Client: My target is a DUF1934 domain-containing protein from Eubacteriales, possibly a single domain of it. Where does the minibinder sit?

Target sequence: MTKDVLISISGLQFEINEDEAIEVISVGDYHYRNEKHYILYEDVVPDENGKDELTKNMIKVGNNIVEITKKGANNVHMVFELGKKNMTLYNTPIGALMIGLNTTSLVVKESEEELLINIEYSLDINYSHVSDCAITIKVKNR

Starting minibinder, 66 residues: GKIKDSMRVRLRDKDGYSMEFLVEVDDNGFSVELISSEAPISDEELKLSKATAYFLFEQYRFFRRQ

The predicted pose of the binder on its target:
């Protein structure tokens, strides 16, 4: 993998009624340290007041675990650990939520030019099942 | 430039009754509005459901934008 990479993230819409894949393409930095892959990228999104804000994101890939961290208007720390339920507090302008990520499948395929990550999980909000979800992350040499 | 996003979010309560929310963000800020509800909803349940709709909208934006 090169230091400069293209990141494609796609996922299912969280509404229960239809399966719709969404793809996001970003430019970022790749590092490999301590047997883990680190992908760093930035995007610009409006905050709760509608003002554009820089969001700093990191994807950390380990053995049977993927962590996605987003720092900006709303901080996100999503931990996908195969066969485990990870709980995190998510603050919103309207109130706090307890988010549960129940990872049922986590597949990482690595080559010299590509890192492919497939995650399947069940989403709980305040201890109630909301949706079954899938995320695909593709990281390619630039 | 300012980005406007809009999404309709449908939630179901434990009894299977649905609620629908319109979640939007524009130059002036963020809003969550109840469009319809099949059953009466308490103020506490409404607040929790709005926060849930906001979270789902944020995840949609994360996976859809760019």
């Amino acid at each position: 993998m090169t230091k400069d990479v293209l990141i494609s993230i796609s996922g299912l819409q969280f509404e229960i009624n239809e399966d719709e894949a969404i793809e996001v393409i970003s430019v970022g930095d790749y590092h490999y340290r301590n047997e883990k892959h680190y992908i760093l990228y930035e995007d610009v999104v409006p905050d709760e007041n509608g003002k554009d804000e820089l969001t700093k994101n990191m994807i950390k890939v380990g053995n049977n675990i993927v962590e996605i961290t987003k720092k900006g208007a709303n901080n996100v720390h999503m931990v996908f650990e195969l066969g485990k339920k990870n709980m995190t507090l998510y603050n919103t302008p309207i109130g706090a939520l307890m988010i549960g990520l129940n990872t049922t499948s986590l597949v990482v395929k690595e080559s010299e030019e590509e890192l492919l990550i497939n995650i399947e999980y069940s989403l709980d909000i305040n201890y109630s099942h909301v949706s079954d979800c899938a995320i695909t992350i593709k990281v390619k040499n630039r | 430039g300012k980005i406007k996003d809009s999404m309709r979010v449908r939630l179901r309560d434990k009894d299977g009754y649905s609620m629908e929310f319109l979640v939007e963000v524009d130059d002036n800020g963020f809003s969550v509005e109840l469009i319809s509800s099949e059953a009466p909803i308490s103020d506490e349940e409404l607040k929790l459901s709005k926060a849930t709709a906001y979270f789902l909208f944020e995840q949609y934006r994360f996976f859809r934008r760019q």

Consultant: The binder's helix lies against a largely hydrophobic site on the target's strands, including I9, I68, M78, Y90, L97, L123 and I125. The binder's strands reach target P46, E48 and I94. All structures and binding outcomes here are computed, and none is measured.

Client: What does K4R+K14D+V25L+E58Q do to the binder?

Consultant: Beforehand, K4 and K14 have no stable contact, V25 rests on target P46, and E58 grazes target Y90. Predicted binding is improved, and all four edits are kept. R4 forms a salt bridge with target D52 and a hydrogen bond to the G50 backbone, while L25 stays on P46. The arginine may be what helps, but no edit is isolated.

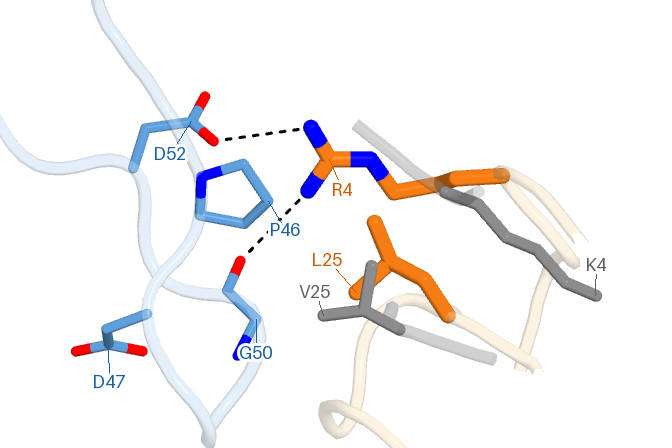
K4R+V25L beside target P46, D47, G50 and D52, with old side chains gray, new ones orange and target residues blue. Here and below, any dashes link polar atoms that lie close in one sampled model; some don't hold up in repeat predictions, and the text doesn't count them.

Client: And L25V+A51G?

Consultant: L25 lies on target P46, and A51 nestles against target I94 and L97. The variant scores below the best design so far. V25 still reaches P46, but G51 only skims its neighbors. Glycine removes a methyl group and tends to loosen helices, a plausible cause, though the reversal at 25 may contribute.

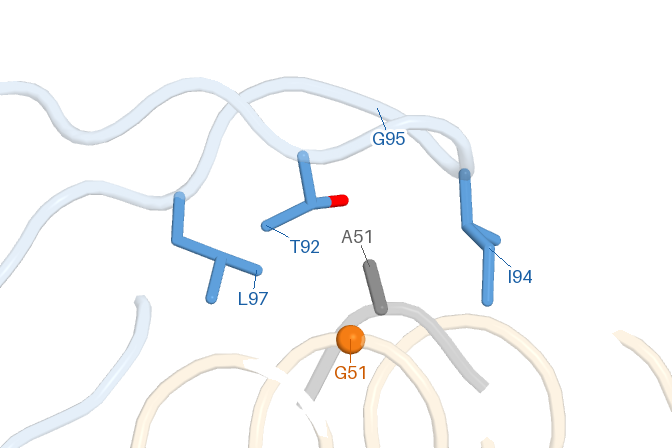
A51G beside target T92, I94, G95 and L97.

Client: What about Q66N?

Consultant: Q66 ends the binder without a lasting target contact. Predicted binding is essentially unchanged, so the edit is left out. N66 finds no partner either, which probably explains it.

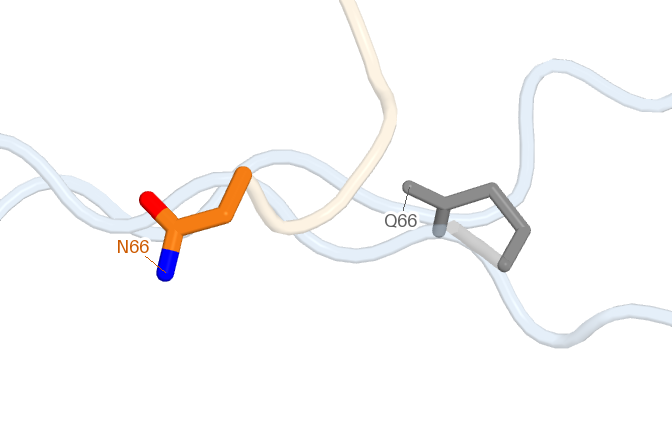
Q66N, with the old binder overlaid on the new pose and no target residue near enough to draw.

Client: How does Y60R fare?

Consultant: Y60, on the helix, has no steady partner at this stage. Predicted affinity increases, and R60 is kept. It only brushes target L12, Q13 and I22, but the pose shifts: binder Q58 hydrogen-bonds to the target's P46 backbone, and binder R61 meets target V24. The benefit may come from that repositioning.

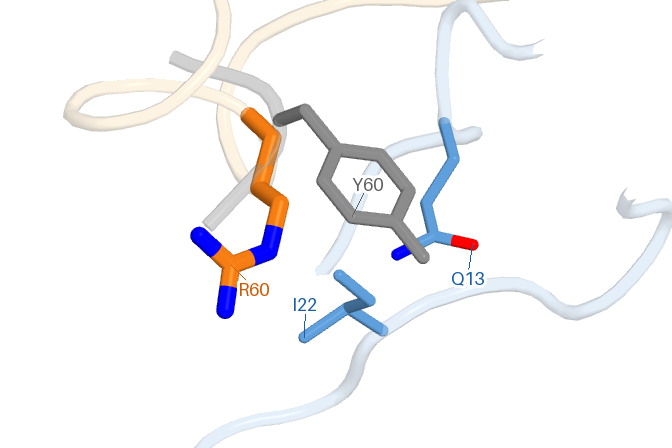
Y60R near target Q13 and I22.

Client: What happens with N28D+R60Y+F62Y+R65N?

Consultant: N28 grazes target N49, R60 has those light contacts, and R65 rests on target F14. F62 sits among target I9, I68, K70, M78 and I135. Predicted binding is reduced, and the set is dropped. Y62 hydrogen-bonds to target Y41 and K70 but leaves I68, M78 and I135; Y60 meets target F14 and I22, and N65 loses contact. The hydroxyl may pull the ring at 62 from its pocket, although undoing Y60R could also matter.

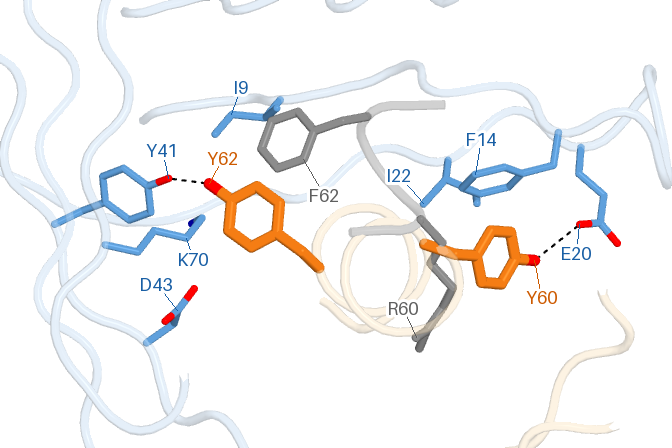
R60Y+F62Y, overlaid on the new pose, with target I9, F14, I22, Y41 and K70.

Client: And L56F?

Consultant: L56 leans from the helix onto target F14. This variant scores above the best design so far and replaces it. F56 lies against target L123 and V130, and binder Q59 settles onto target Y90. The larger ring probably fills this hydrophobic patch better.

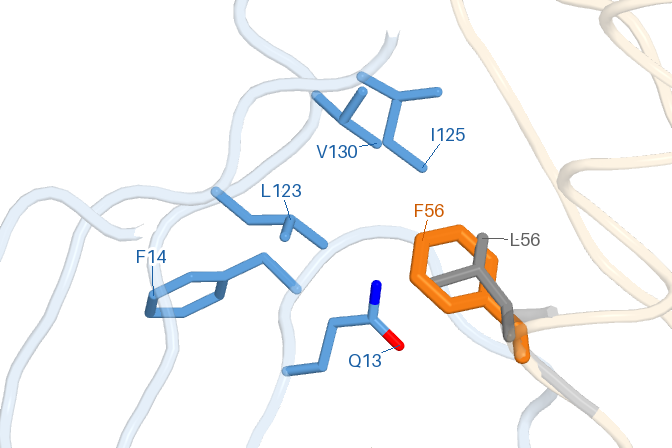
L56F among target Q13, F14, L123, I125 and V130.

Client: What does Q59M do?

Consultant: Q59 both rests on target Y90 and hydrogen-bonds to it. Predicted affinity decreases, so glutamine stays. M59 touches target K70, V76 and Y90, but the added packing apparently cannot repay the lost hydrogen bond.

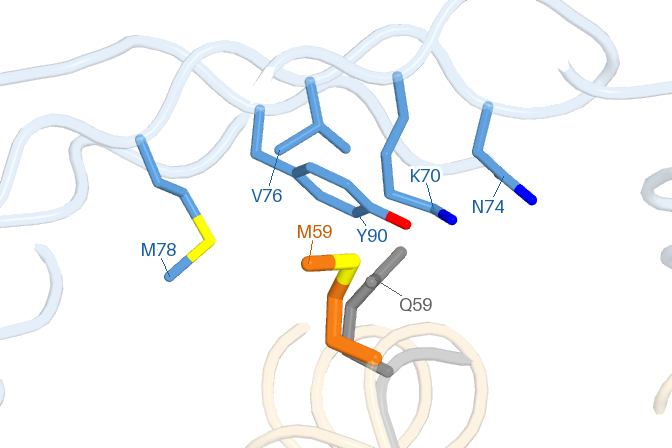
Q59M with target K70, N74, V76, M78 and Y90.

Client: How about F62N+Q66N?

Consultant: F62 fills the pocket around target I68 and M78, while Q66 now grazes target Q13. The pair scores below the best design so far. N62 merely brushes target D43 and K70, N66 is free, and the pose moves. Since Q66N alone is neutral in an earlier background, losing the ring is the likelier cause.

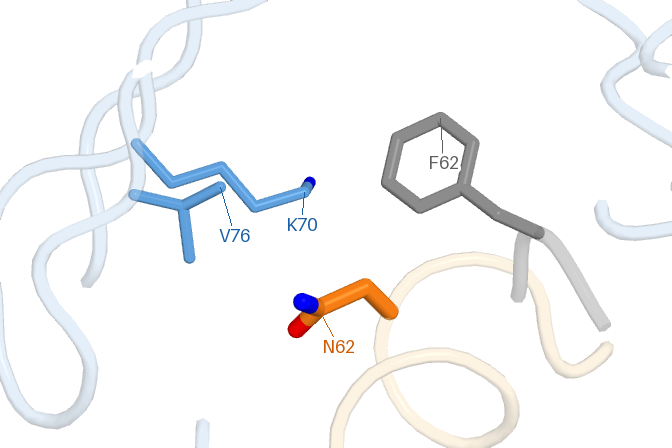
F62N, overlaid on the new pose, near target K70 and V76.

Client: And R64G?

Consultant: R64, in the tail beyond the helix, lies against target A21. Predicted binding is reduced, and the variant is set aside. G64 skims target I22 and V24, and in the shifted pose binder Q58 and Q59 lose their hydrogen bonds to target P46 and Y90, which may account for the drop.

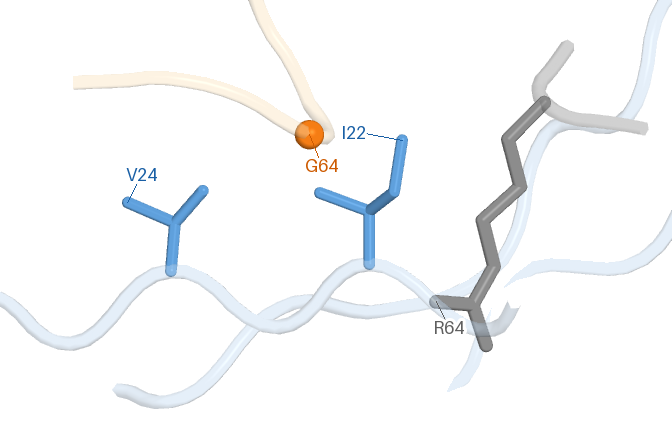
R64G, overlaid on the new pose, near target I22 and V24.

Client: What comes of R61Q+R65N?

Consultant: R61 touches target I9 and V24, hydrogen-bonds to S26 and the V24 backbone, and forms a salt bridge with D43. R65 grazes target Q13, I16 and E20. Predicted binding is about unchanged, so neither edit is adopted. Q61 keeps V24 and hydrogen-bonds to target K70 and the G11 backbone, while N65 makes only light contacts. The new bonds may offset those lost.

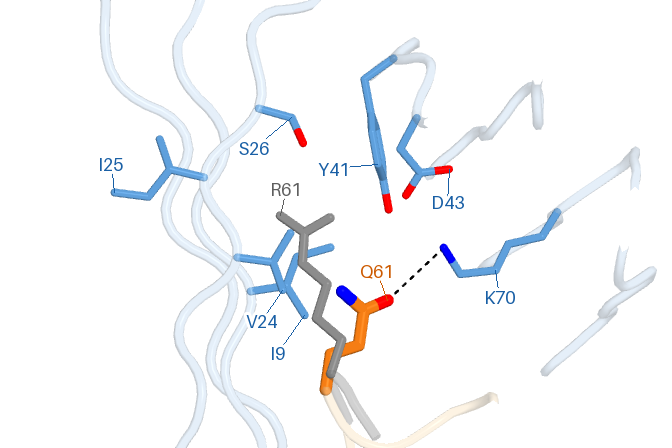
R61Q among target I9, V24, S26, D43 and K70.

Client: And F62N+R65Y?

Consultant: F62 occupies its hydrophobic pocket, and R65 has the same glancing contacts. Predicted affinity decreases. The pose shifts, leaving N62 just in reach of target K70 and Y65 of target V24. An emptied pocket is again a reasonable explanation, but either edit could cost something.

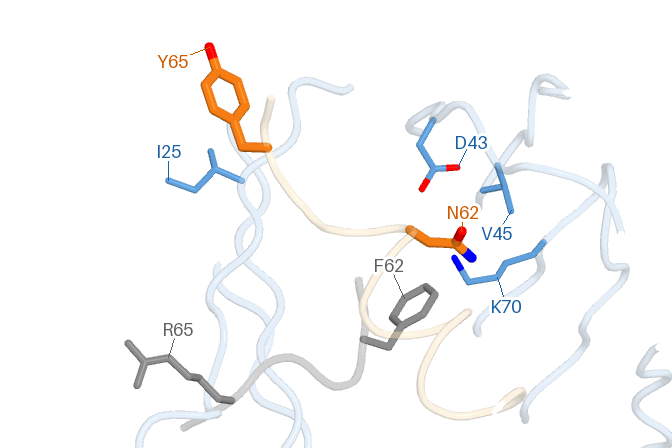
F62N+R65Y, overlaid on the new pose, with target I25, D43, V45 and K70.

Client: What about R65Y alone?

Consultant: R65 starts loosely against target Q13, I16 and E20. The variant scores below the best design so far. Y65 only grazes target I22, and binder R61 loses its salt bridge to target D43. The ring seems to find no surface that makes up for the disturbance.

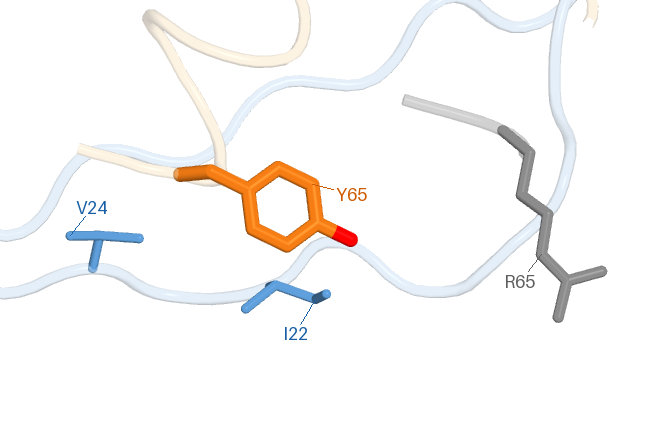
R65Y, overlaid on the new pose, near target I22 and V24.

Client: How does F30Y do?

Consultant: F30, on the binder's third strand, covers target P46 and E48. Predicted binding is reduced. Y30 keeps both, adds target D47 and hydrogen-bonds to the P46 backbone, but the pose shifts and binder Q58 and Q59 lose their hydrogen bonds. The hydroxyl may compete with Q58 for P46.

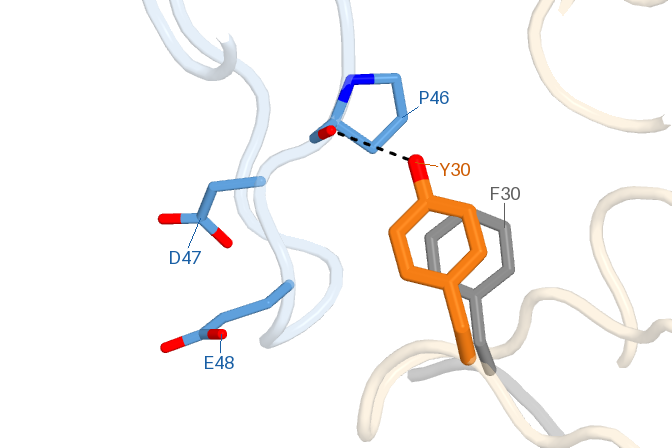
F30Y against target P46, D47 and E48.

Client: And F63V?

Consultant: F63, at the helix's end, contacts target Q13, L123 and C133. Predicted affinity decreases, so F63 stays. V63 meets target V24 instead, in a shifted pose. Valine is hydrophobic too, but probably too short to reach the ring's partners.

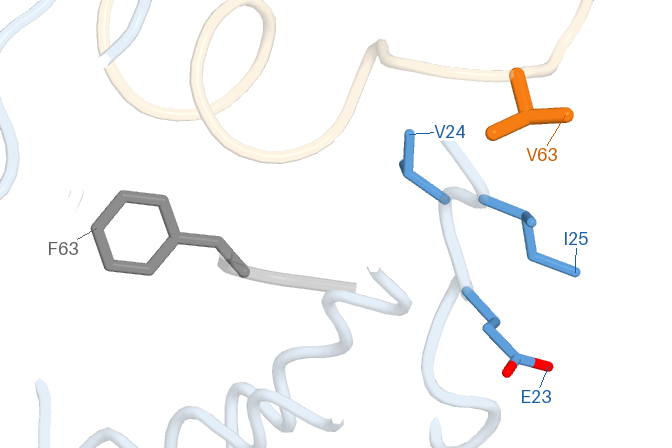
F63V, overlaid on the new pose, beside target E23, V24 and I25.

Client: What happens with R64G+Q66N?

Consultant: R64 rests on target A21, and Q66 brushes target Q13. Predicted binding is improved, and both edits carry forward. The tail gains backbone hydrogen bonds: G64 with target G11, R65 with target E20, and N66 with target N17. Glycine's flexibility may permit this arrangement. Neither edit helps alone in the earlier variants, so the benefit appears to depend on the combination.

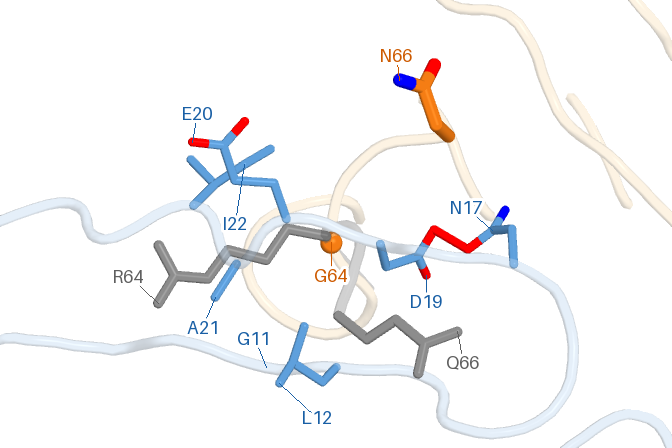
R64G+Q66N with target G11, N17, E20, A21 and I22.

Client: How about A51S+F56N?

Consultant: A51 sits against target I94 and L97, and F56 against target Q13, L123 and V130. This scores below the best design so far. S51 keeps L97 and hydrogen-bonds to the target's G95 backbone, and N56 bonds to Q13. Those bonds probably cannot replace the hydrophobic contact lost, though each edit's share is unknown.

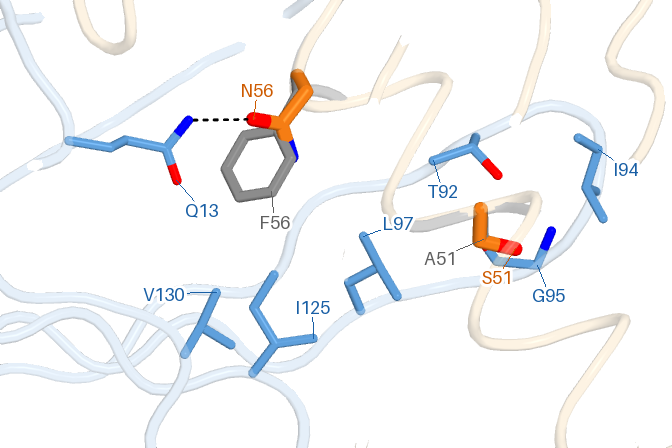
A51S+F56N with target Q13, I94, G95, L97 and V130.

Client: And R12K+F63S?

Consultant: R12, on the first strand, grazes target E15. F63 lies against target Q13, L123 and C133, with a backbone hydrogen bond to Q13. Predicted affinity decreases sharply. K12 behaves much like R12, whereas S63 has only faint contacts, the pose moves, and binder Q59 leaves target Y90. Removing the ring is the likely main cause, consistent with F63V, although it is not isolated here.

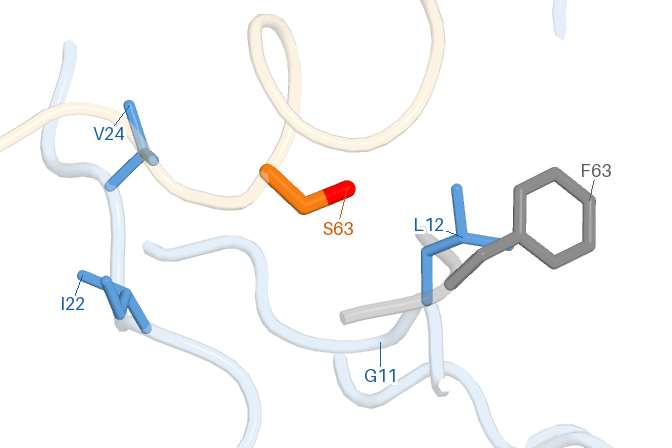
F63S, overlaid on the new pose, near target G11, L12, I22 and V24.

Client: What does R65N do by itself?

Consultant: R65 now lies on target I22 and pairs its backbone with that of target E20. Predicted binding is reduced, so arginine stays. N65 only skims both, and binder R61 loses its backbone bond to target G11. This edit is tolerated earlier alongside R61Q, so its cost may depend on the rearranged tail or on that partner.

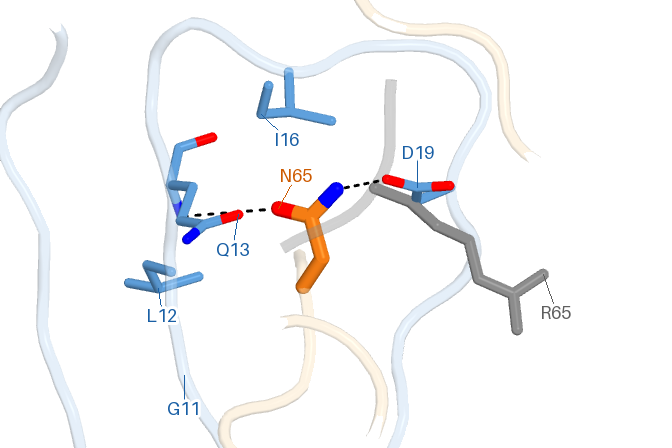
R65N, overlaid on the new pose, with target G11, L12, Q13, I16 and D19.

Client: And L48E+R61Q?

Consultant: L48, on the helix, touches target N126. R61 contacts target I9 and V24, with hydrogen bonds to G11, V24 and S26 and the salt bridge to D43. The variant scores above the best design so far, and both edits are kept. E48 stays against N126 and adds a hydrogen bond to it. Q61 retains the I9 and V24 packing and the G11 backbone bond. Glutamate may suit the polar N126 better than leucine does, but the two edits' effects cannot be separated.

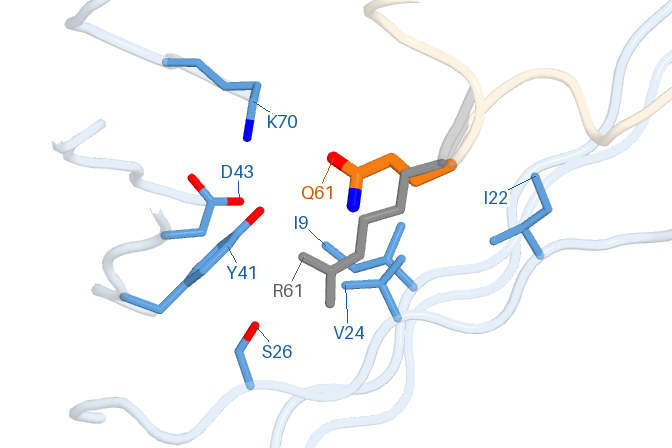
R61Q with target I9, I22, V24, S26 and D43.

Client: Which design is best overall?

Consultant: That one, which scores far above the start in predicted binding. It carries K4R+K14D+V25L+L48E+L56F+E58Q+Y60R+R61Q+R64G+Q66N. Its modelled interface is confident, though whether it really binds is unknown.

Final sequence: GKIRDSMRVRLRDDDGYSMEFLVELDDNGFSVELISSEAPISDEELKESKATAYFFFQQRQFFGRN

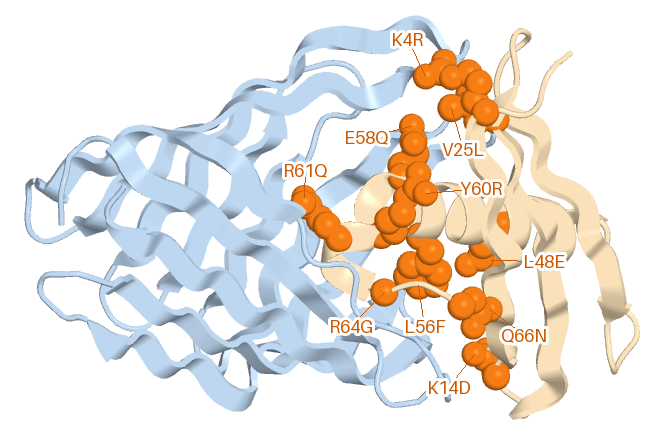
The whole final complex, with the target pale blue, the binder pale orange and side chains that differ from the start as orange spheres.

Client: So what does this target want from a binder?

Consultant: The predictions favor a helix carrying large hydrophobic rings: F62 in the pocket of target I9, I68, M78 and I135, F63 against target L123 and C133, and F56 against target L123, I125 and V130. Small, nonpolar A51 fits beside target I94 and L97. Binder Y54 and F55 also sit in the interface, though no variant tests them.

Around that core, they favor polar side chains with specific partners: Q59 with target Y90, Q58 with target P46 and N74, E48 with target N126, and R4 with target D52. Of these, only Q59 is tested alone. They also prefer phenylalanine over tyrosine at binder position 30 and arginine over tyrosine at 60, and accept glutamine at 61 without the salt bridge. In the tail, they favor G64 together with N66, with R65 retained.

The edits to avoid, by these predictions, are those that shrink the core rings or make them polar, and those that gain a local contact while costing binder Q58 and Q59 their hydrogen bonds.